Variants of a nanobody against a TusA family protein

The target is a sulfurtransferase TusA family protein from Ahniella.

Target sequence: MPEDALLIDALGLRCPEPLLKLRSALREQPDRRHFVVLADDPLAHVDLGAFCARFGHDLQRDNSGTRYVITRAGS

Starting nanobody, numbered sequentially along its chain: QVQLQESGGGLVQAGGSLRLSCAASGNTSGIKNMGWYRQAPGKEREFVAAIFRGFGTFYADSVKGRFTISRDNAKNTVYLQMNSLKPEDTAVYYCASMNGEYWGQGTQVTVSS

Predicted starting complex, target first:
């Protein structure tokens, strides 16, 4: 796991809330490259996946299925 | 170090098909997720399709149902099958690692009416 990742706790939240928290964090911290979203809504992977695909961010999911590691697209 | 090389572009009539390839070479073990982007003259680069290990595939609305992204991990190659091509699909097509760290140099696709 990246040591400098911002942790975003969205457990218990339904879509689109996990994505909205990620979008806010990306906007608020433009120099941060790594983010971790915790989300247990079974549809979170669809929202996060579509967003990351559209904007070029990398997205990986750990073995638990609730931990999403996002790497911001480079400039 | 990773190098990405697109191939398969060319000139095709509207309604036709092309298959683009993106071959990855070098130290590719850390690259799990790949995408296709395109840029037409005078326009911003736009997302076309992405394939994420463990999540599946994602498409821009303008290409859904016509384009299919796939991968062959043994060949370290990602494909974009483009069917029912329209003049609006004319662009330089780029493959990239997600996160934008590695980009190919692009392959031209031209769709004539």
């Amino acid at each position: 796991m990246p040591e400098d990742a911002l942790l975003i706790d969205a457990l218990g939240l339904r879509c689109p809330e996990p994505l909205l928290k990620l979008r806010s964090a990306l906007r608020e911290q433009p120099d941060r490259r790594h983010f971790v979203v915790l989300a247990d809504d079974p549809l979170a992977h669809v929202d996060l996946g579509a967003f990351c695909a559209r904007f070029g961010h990398d997205l990986q999911r750990d073995n638990s299925g609730t931990r999403y590691v996002i790497t911001r697209a480079g400039s | 170090q990773v190098q990405l090389q697109e191939s398969g572009g060319g000139l095709v009539q509207a309604g036709g098909s092309l298959r683009l390839s993106c071959a990855a070479s070098g130290n590719t073990s850390g690259i799990k997720n790949m995408g296709w982007y395109r840029q037409a003259p005078g326009k911003e680069r736009e997302f076309v399709a992405a394939i994420f290990r463990g999540f599946g595939t994602f498409y821009a609305d303008s290409v859904k149902g016509r384009f299919t992204i796939s991968r062959d991990n043994a060949k370290n190659t990602v494909y974009l099958q483009m069917n029912s091509l329209k003049p609006e699909d004319t662009a330089v097509y780029y493959c990239a690692s997600m996160n934008g760290e590695y980009w190919g140099q692009g392959t031209q696709v031209t769709v004539s009416s």

Everything that follows, structures and outcomes alike, was computed rather than measured, with binding judged by how a model scored the interface.

1. The first variant was F52L/F58W, both in the binder's CDR2. In the starting design, our first lead, F52 lay against the target's C52, A53 and L59, while F58 covered G49, A50 and A53. Predicted affinity of the binder for the target following F52L/F58W, with the starting design as reference, decreased sharply. The model settled on no reliable placement for either new side chain. One inference is that leucine filled less of its site and tryptophan was too bulky for its own, but the pair cannot be separated. The starting design stayed in the lead.

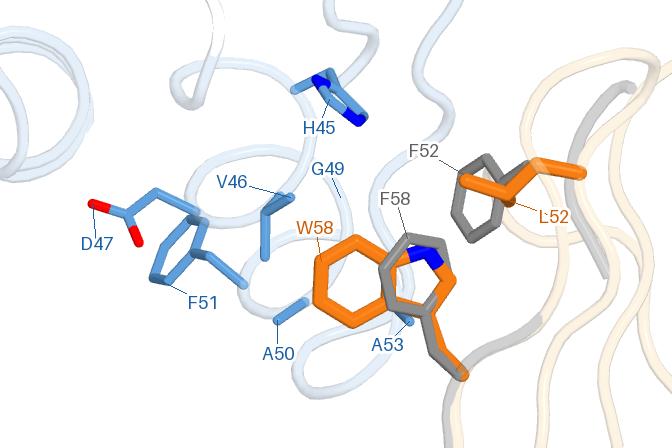
F52L and F58W laid onto the earlier design's pose, near target residues G49, A50 and A53, with the old side chains in gray, the new ones in orange and the target in blue. Here and below, any dashes link polar atoms that lie close in one sampled model; the text follows the consensus of the predictions, so the two can differ.

2. Next came F55M/F58L, again in CDR2. The binder's F55 reached across the target's H45, L59, Q60, R61 and Y68, and F58 sat on G49, A50 and A53. The F55M/F58L mutations were predicted to compromise affinity for the target severely. Neither replacement had a trustworthy position in the model. Both swaps kept a greasy side chain but removed an aromatic ring, so the loss of flat aromatic surface is a plausible reason. The starting design remained the current lead.

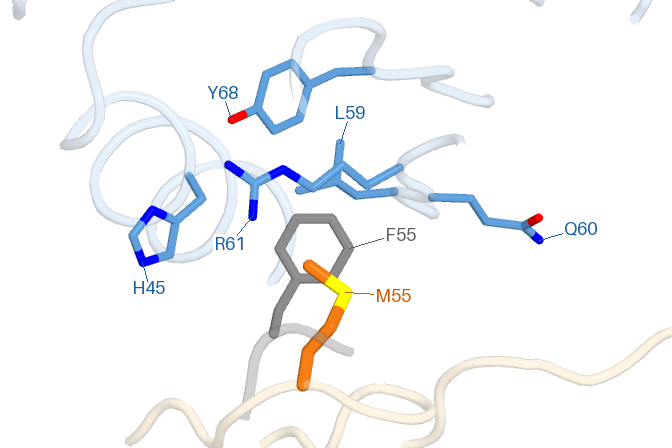
F55M laid onto the earlier design's pose, near target residues H45, L59, Q60, R61 and Y68.

3. The third variant paired K32Q in CDR1 with M98S in CDR3. The binder's K32 only grazed the target's Q60, whereas M98 rested on A53, G56 and D58. Change: K32Q/M98S. Predicted effect on the binder's hold on the target: neither tighter nor looser. Q32 still only skimmed Q60. S98 gave up A53 and G56 but hydrogen-bonded to D58, and the neighboring N99 lost its backbone hydrogen bond with G56. Perhaps the new polar contact offset what the smaller side chain gave up. Neither mutation was carried forward.

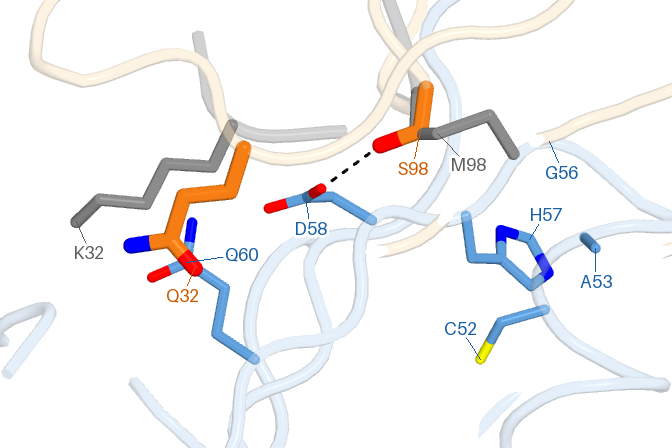
K32Q and M98S, near target residues A53, G56, D58 and Q60.

4. Then a single mutation, N99G, in CDR3. The binder's N99 shared backbone-to-backbone hydrogen bonds with the target's G56 and G74, and its side chain touched T71. Binding to the target was what we examined for the N99G variant, and the predicted result was a clear gain over the current lead. G99 kept both backbone hydrogen bonds and dropped only the T71 contact. The likely reading is that the backbone did the useful work here, and that a polar side chain at this spot cost more than it returned. N99G became part of the new lead.

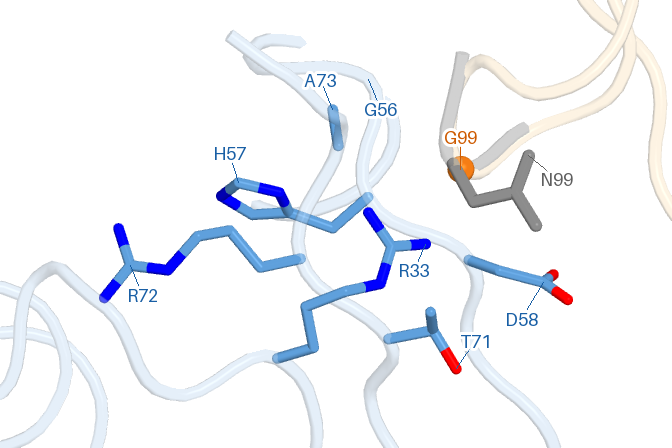
N99G, near target residues G56, T71 and A73.

5. On that lead came F52Y in CDR2 with E101R in CDR3. The binder's F52 lay on the target's C52, A53 and L59, and E101 had no lasting contact. The F52Y/E101R variant, set against the current lead, was predicted to be a stronger binder of the target. Y52 kept the old contacts, added D58, and its side chain hydrogen-bonded to the backbone of C52, A53 and H57. A50 of the binder let go of A53, and R101 found no lasting partner. Tyrosine's hydroxyl, which phenylalanine lacks, probably helped, though E101R may have contributed. Both mutations were carried forward.

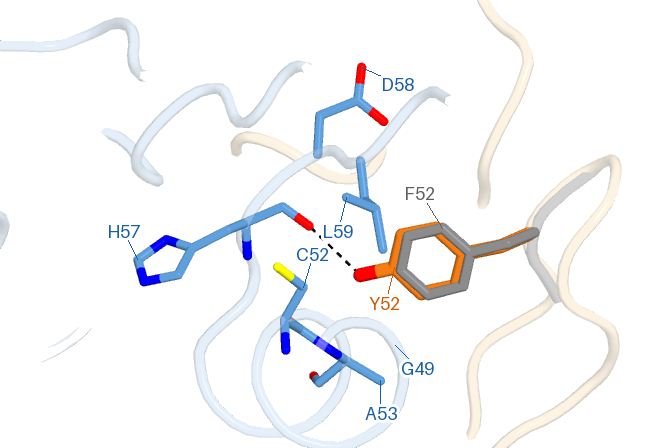
F52Y, near target residues C52, A53, H57, D58 and L59.

6. Y52F/F55R altered two CDR2 positions. In the lead, the binder's Y52 made those backbone hydrogen bonds and lay on the target's C52, A53, D58 and L59; F55 covered H45, L59, Q60, R61 and Y68. Predicted affinity of the binder for the target following Y52F/F55R, with the current lead as reference, decreased by a wide margin. F52 kept only A53 and L59, and R55 held on to nothing. Small gains appeared elsewhere, with binder Y37 hydrogen-bonding to the backbone of A53 and A50 touching A53 again. A positive charge placed where F55 had sat beside the target's own R61 was probably unwelcome. The lead did not change.

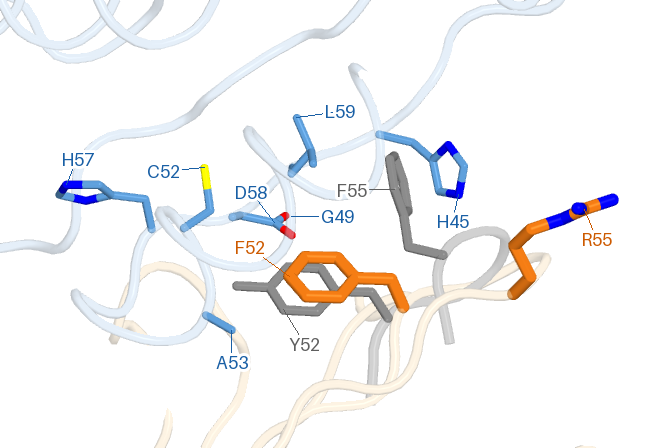
Y52F and F55R, near target residues H45, C52, A53, D58 and L59.

7. Y52F returned, this time with M98K in CDR3. The binder's Y52 had the contacts just described, and M98 now rested on the target's G56 and D58. The Y52F/M98K mutations were predicted to compromise affinity for the target badly. The model placed neither new side chain with any certainty. Losing the tyrosine hydroxyl may have hurt, but the contacts do not explain so large a drop, especially as a lysine near D58 might have been expected to find an opposite charge. The lead was unchanged.

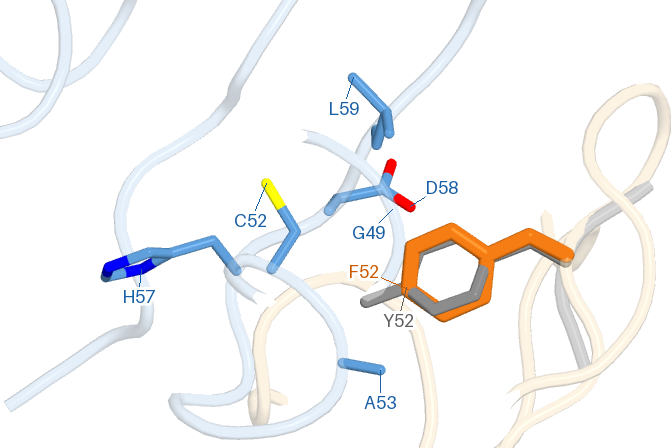
Y52F, near target residues C52, A53, H57, D58 and L59.

8. N33V/F58Q joined a CDR1 position to a CDR2 one. The binder's N33 used its side chain to hydrogen-bond to the target's D58 and to the backbone of L59; F58 sat on G49, A50 and A53. Change: N33V/F58Q. Predicted effect on the binder's hold on the target: much looser. Neither position could be read reliably afterwards. The likely reason is a mismatch of polarity at both sites: valine's side chain cannot hydrogen-bond, and glutamine put a polar group where a greasy ring had been. The lead stood.

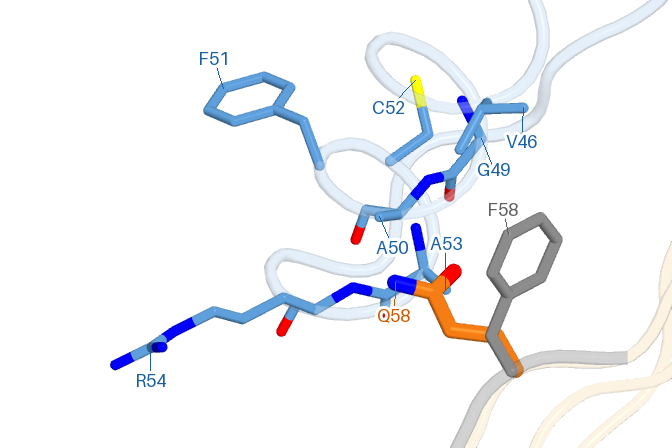
F58Q laid onto the earlier design's pose, near target residues G49, A50 and A53.

9. K32R in CDR1 came with G100K in CDR3. The binder's K32 only brushed the target's Q60, and G100 only brushed G56. Binding to the target was what we examined for the K32R/G100K variant, and the predicted result was a gain over the current lead. R32 now lay firmly on Q60, and K100 lay on A73. Longer side chains probably gave the binder more reach at both edges, though we can't say how much each contributed. Both mutations entered the new lead.

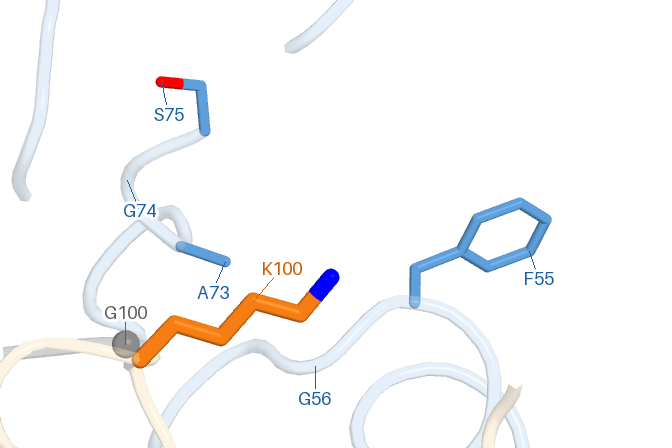
G100K, near target residues G56, A73 and G74.

10. Y52H was tested alone. In the lead, the binder's Y52 hydrogen-bonded to the backbone of the target's C52, A53 and H57 and lay on C52, A53, D58 and L59. The Y52H variant, set against the current lead, was predicted to be a far weaker binder of the target. With no partner mutation, the drop belongs to this position. The model gave H52 no dependable placement, so the reason is inferred: histidine is smaller and more polar than tyrosine, and probably a poorer cover for this mostly greasy patch. The lead held.

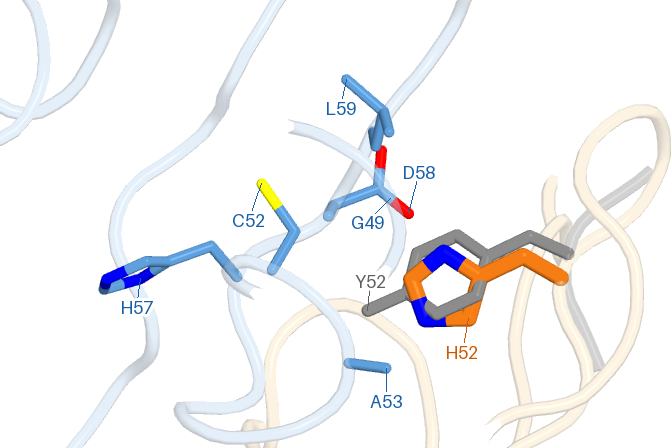
Y52H, near target residues C52, A53, H57, D58 and L59.

11. Y52R/F55W changed two CDR2 aromatics at once. The binder's Y52 had the contacts just listed, and F55 covered the target's H45, L59, Q60, R61 and Y68. Predicted affinity of the binder for the target following Y52R/F55W, with the current lead as reference, decreased greatly. Neither new side chain was placed convincingly. Arginine brought charge to a patch that had held an aromatic ring, and tryptophan is larger than the phenylalanine it replaced; either could be to blame. The lead was kept.

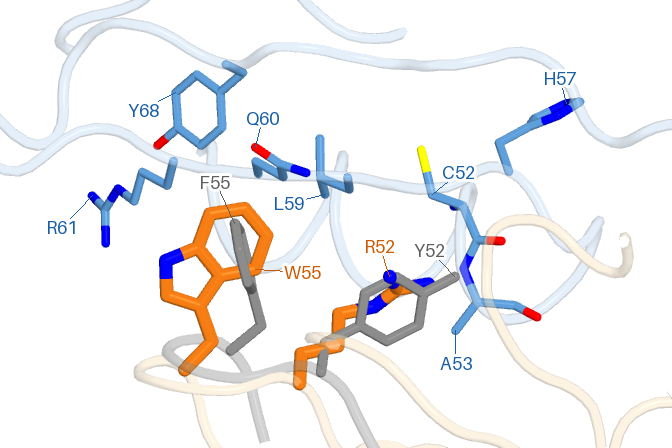
Y52R and F55W, near target residues C52, A53, L59, Q60, R61 and Y68.

12. G99S/K100G altered neighbors in CDR3. The binder's G99 shared backbone hydrogen bonds with the target's G56 and G74, and K100 lay on A73. The G99S/K100G mutations were predicted to compromise affinity for the target heavily. S99 kept both backbone hydrogen bonds and touched T71, while G100, having no side chain, lost A73. That lost contact probably mattered, but it seems too small to explain the whole fall. The lead stayed put.

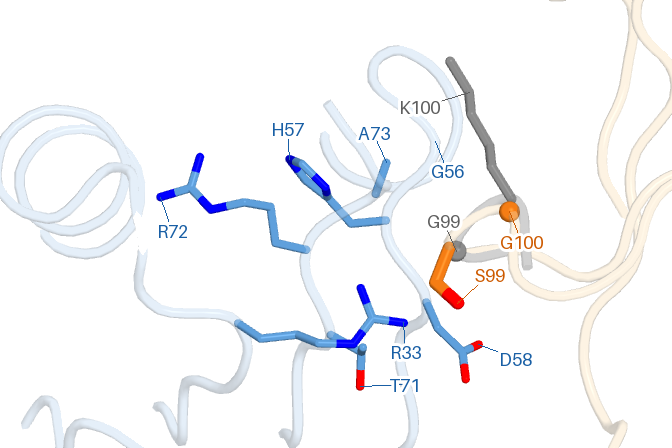
G99S and K100G, near target residues G56, T71 and A73.

13. N33D in CDR1 was joined by G99S in CDR3. The binder's N33 hydrogen-bonded to the target's D58 and to the backbone of L59; G99 shared backbone hydrogen bonds with G56 and G74. Change: N33D/G99S. Predicted effect on the binder's hold on the target: far looser. No reliable contacts could be read at either position. The likely problem at position 33 was charge, since aspartate would put a second negative group near D58, but the share due to G99S is unknown. The lead remained.

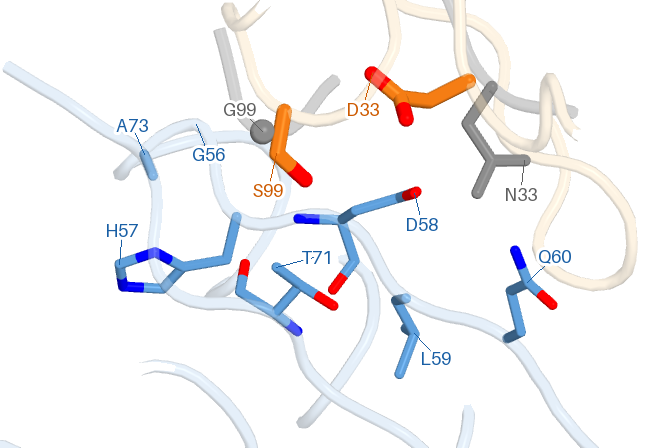
N33D and G99S laid onto the earlier design's pose, near target residues G56, D58, L59 and T71.

14. Y52N in CDR2 was paired with K100S in CDR3. The binder's Y52 still had its hydrogen bonds to the backbone of the target's C52, A53 and H57, along with its broad contact surface, and K100 lay on A73. Binding to the target was what we examined for the Y52N/K100S variant, and the predicted result was a large loss relative to the current lead. Neither replacement was confidently placed. Both are shorter than what they replaced, and asparagine also lacks the ring, so lost coverage is the probable reason. The lead was retained.

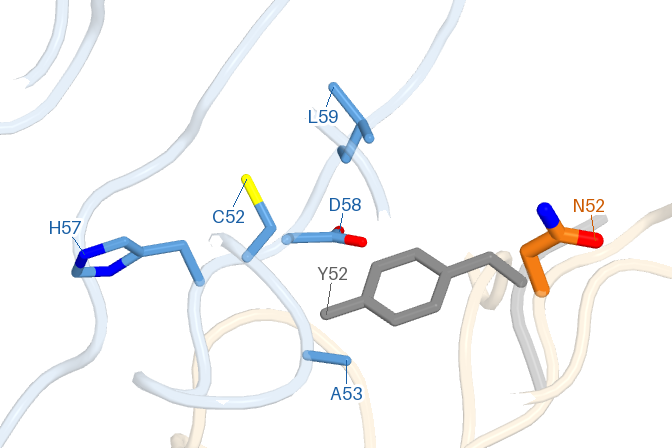
Y52N laid onto the earlier design's pose, near target residues C52, A53, H57, D58 and L59.

15. Y52F/K100G followed. The contacts at stake were the same: the binder's Y52 on the target's C52, A53, D58 and L59 with its backbone hydrogen bonds, and K100 on A73. The Y52F/K100G variant, set against the current lead, was predicted to be a weaker binder of the target, by a plain rather than a large margin. F52 kept C52, A53 and L59 but made no hydrogen bonds, and G100 merely skimmed G56 and G74. The binder's A50 and M98 both gained contact with A53. Losing the hydroxyl and the long lysine chain probably outweighed those gains. The lead was not replaced.

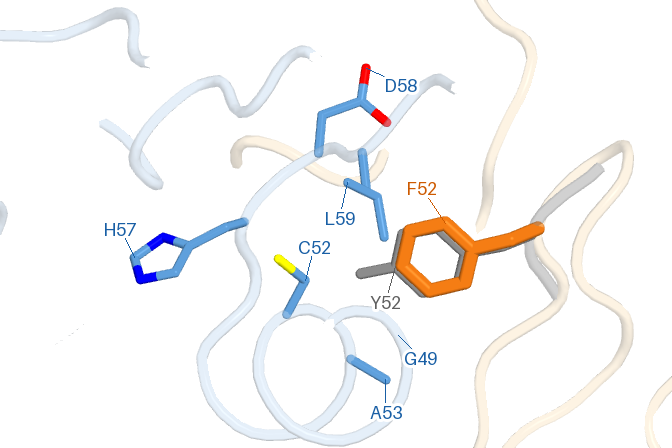
Y52F, near target residues C52, A53, H57, D58 and L59.

16. Y52F then came with G99T in CDR3. The binder's Y52 had its usual contacts, and G99 its backbone hydrogen bonds with the target's G56 and G74. Predicted affinity of the binder for the target following Y52F/G99T, with the current lead as reference, was maintained. F52 kept C52, A53 and L59 without the hydrogen bonds. T99 exchanged its old partners for D58, hydrogen-bonding to it through both backbone and side chain. Binder Y37 hydrogen-bonded to the backbone of A53 and M98 reached H57, while K100 left A73 and R101 came near the like-charged R33. The new hydrogen bonds may have paid for the lost ones. Neither mutation was adopted.

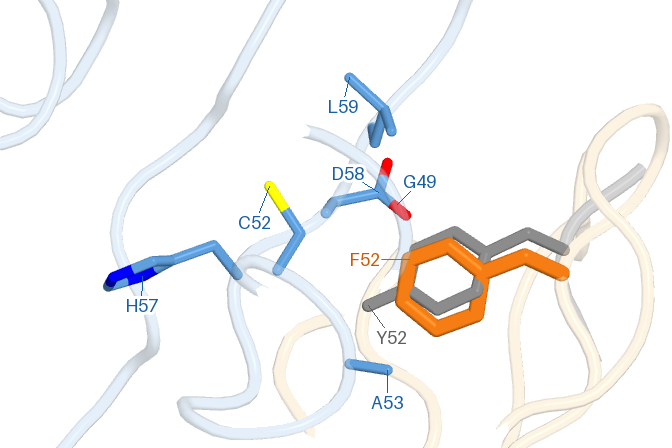
Y52F, near target residues C52, A53, H57, D58 and L59.

The best design overall was therefore the lead from the ninth variant, which carried K32R, F52Y, N99G, G100K and E101R. It was predicted to bind far better than the starting nanobody.

Final sequence: QVQLQESGGGLVQAGGSLRLSCAASGNTSGIRNMGWYRQAPGKEREFVAAIYRGFGTFYADSVKGRFTISRDNAKNTVYLQMNSLKPEDTAVYYCASMGKRYWGQGTQVTVSS

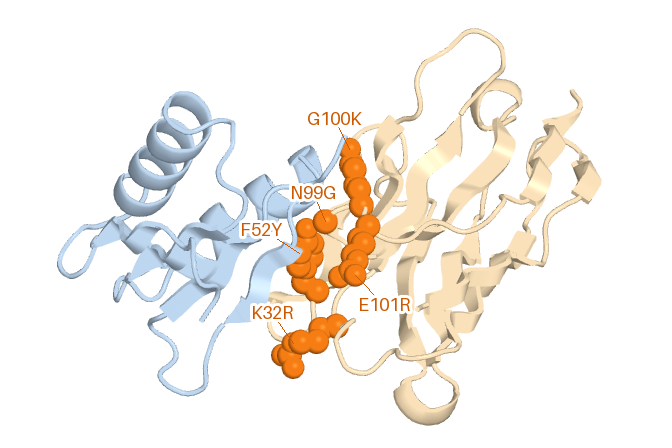
The whole final complex, with the target in pale blue, the binder in pale orange and the side chains that differ from the start as orange spheres.

So what does this target want from a binder? The predictions favor an aromatic CDR2. Phenylalanine at 55, against H45, L59, Q60, R61 and Y68, and at 58, against G49, A50 and A53, was never replaced without a large predicted loss, though always alongside another mutation. Position 52 favors tyrosine, which combines a ring with hydrogen bonds to the target's backbone. Histidine failed there on its own, while phenylalanine was tolerated in one pairing, with G99T.

Asparagine at 33 suits D58 and the backbone of L59; the predictions argue against valine or aspartate there, with the doubt that each came with a partner. At 99, glycine beat asparagine cleanly. Serine appeared only in variants with large losses, yet threonine held level alongside Y52F, so small is a preference and not a rule. Long side chains at 32 and 100, reaching Q60 and A73, look helpful but were gained together. At 98, serine was tolerated beside K32Q in the starting design, while lysine appeared only in a losing pair.

Above all, the predictions advise against trading the CDR2 rings for small, polar or charged side chains.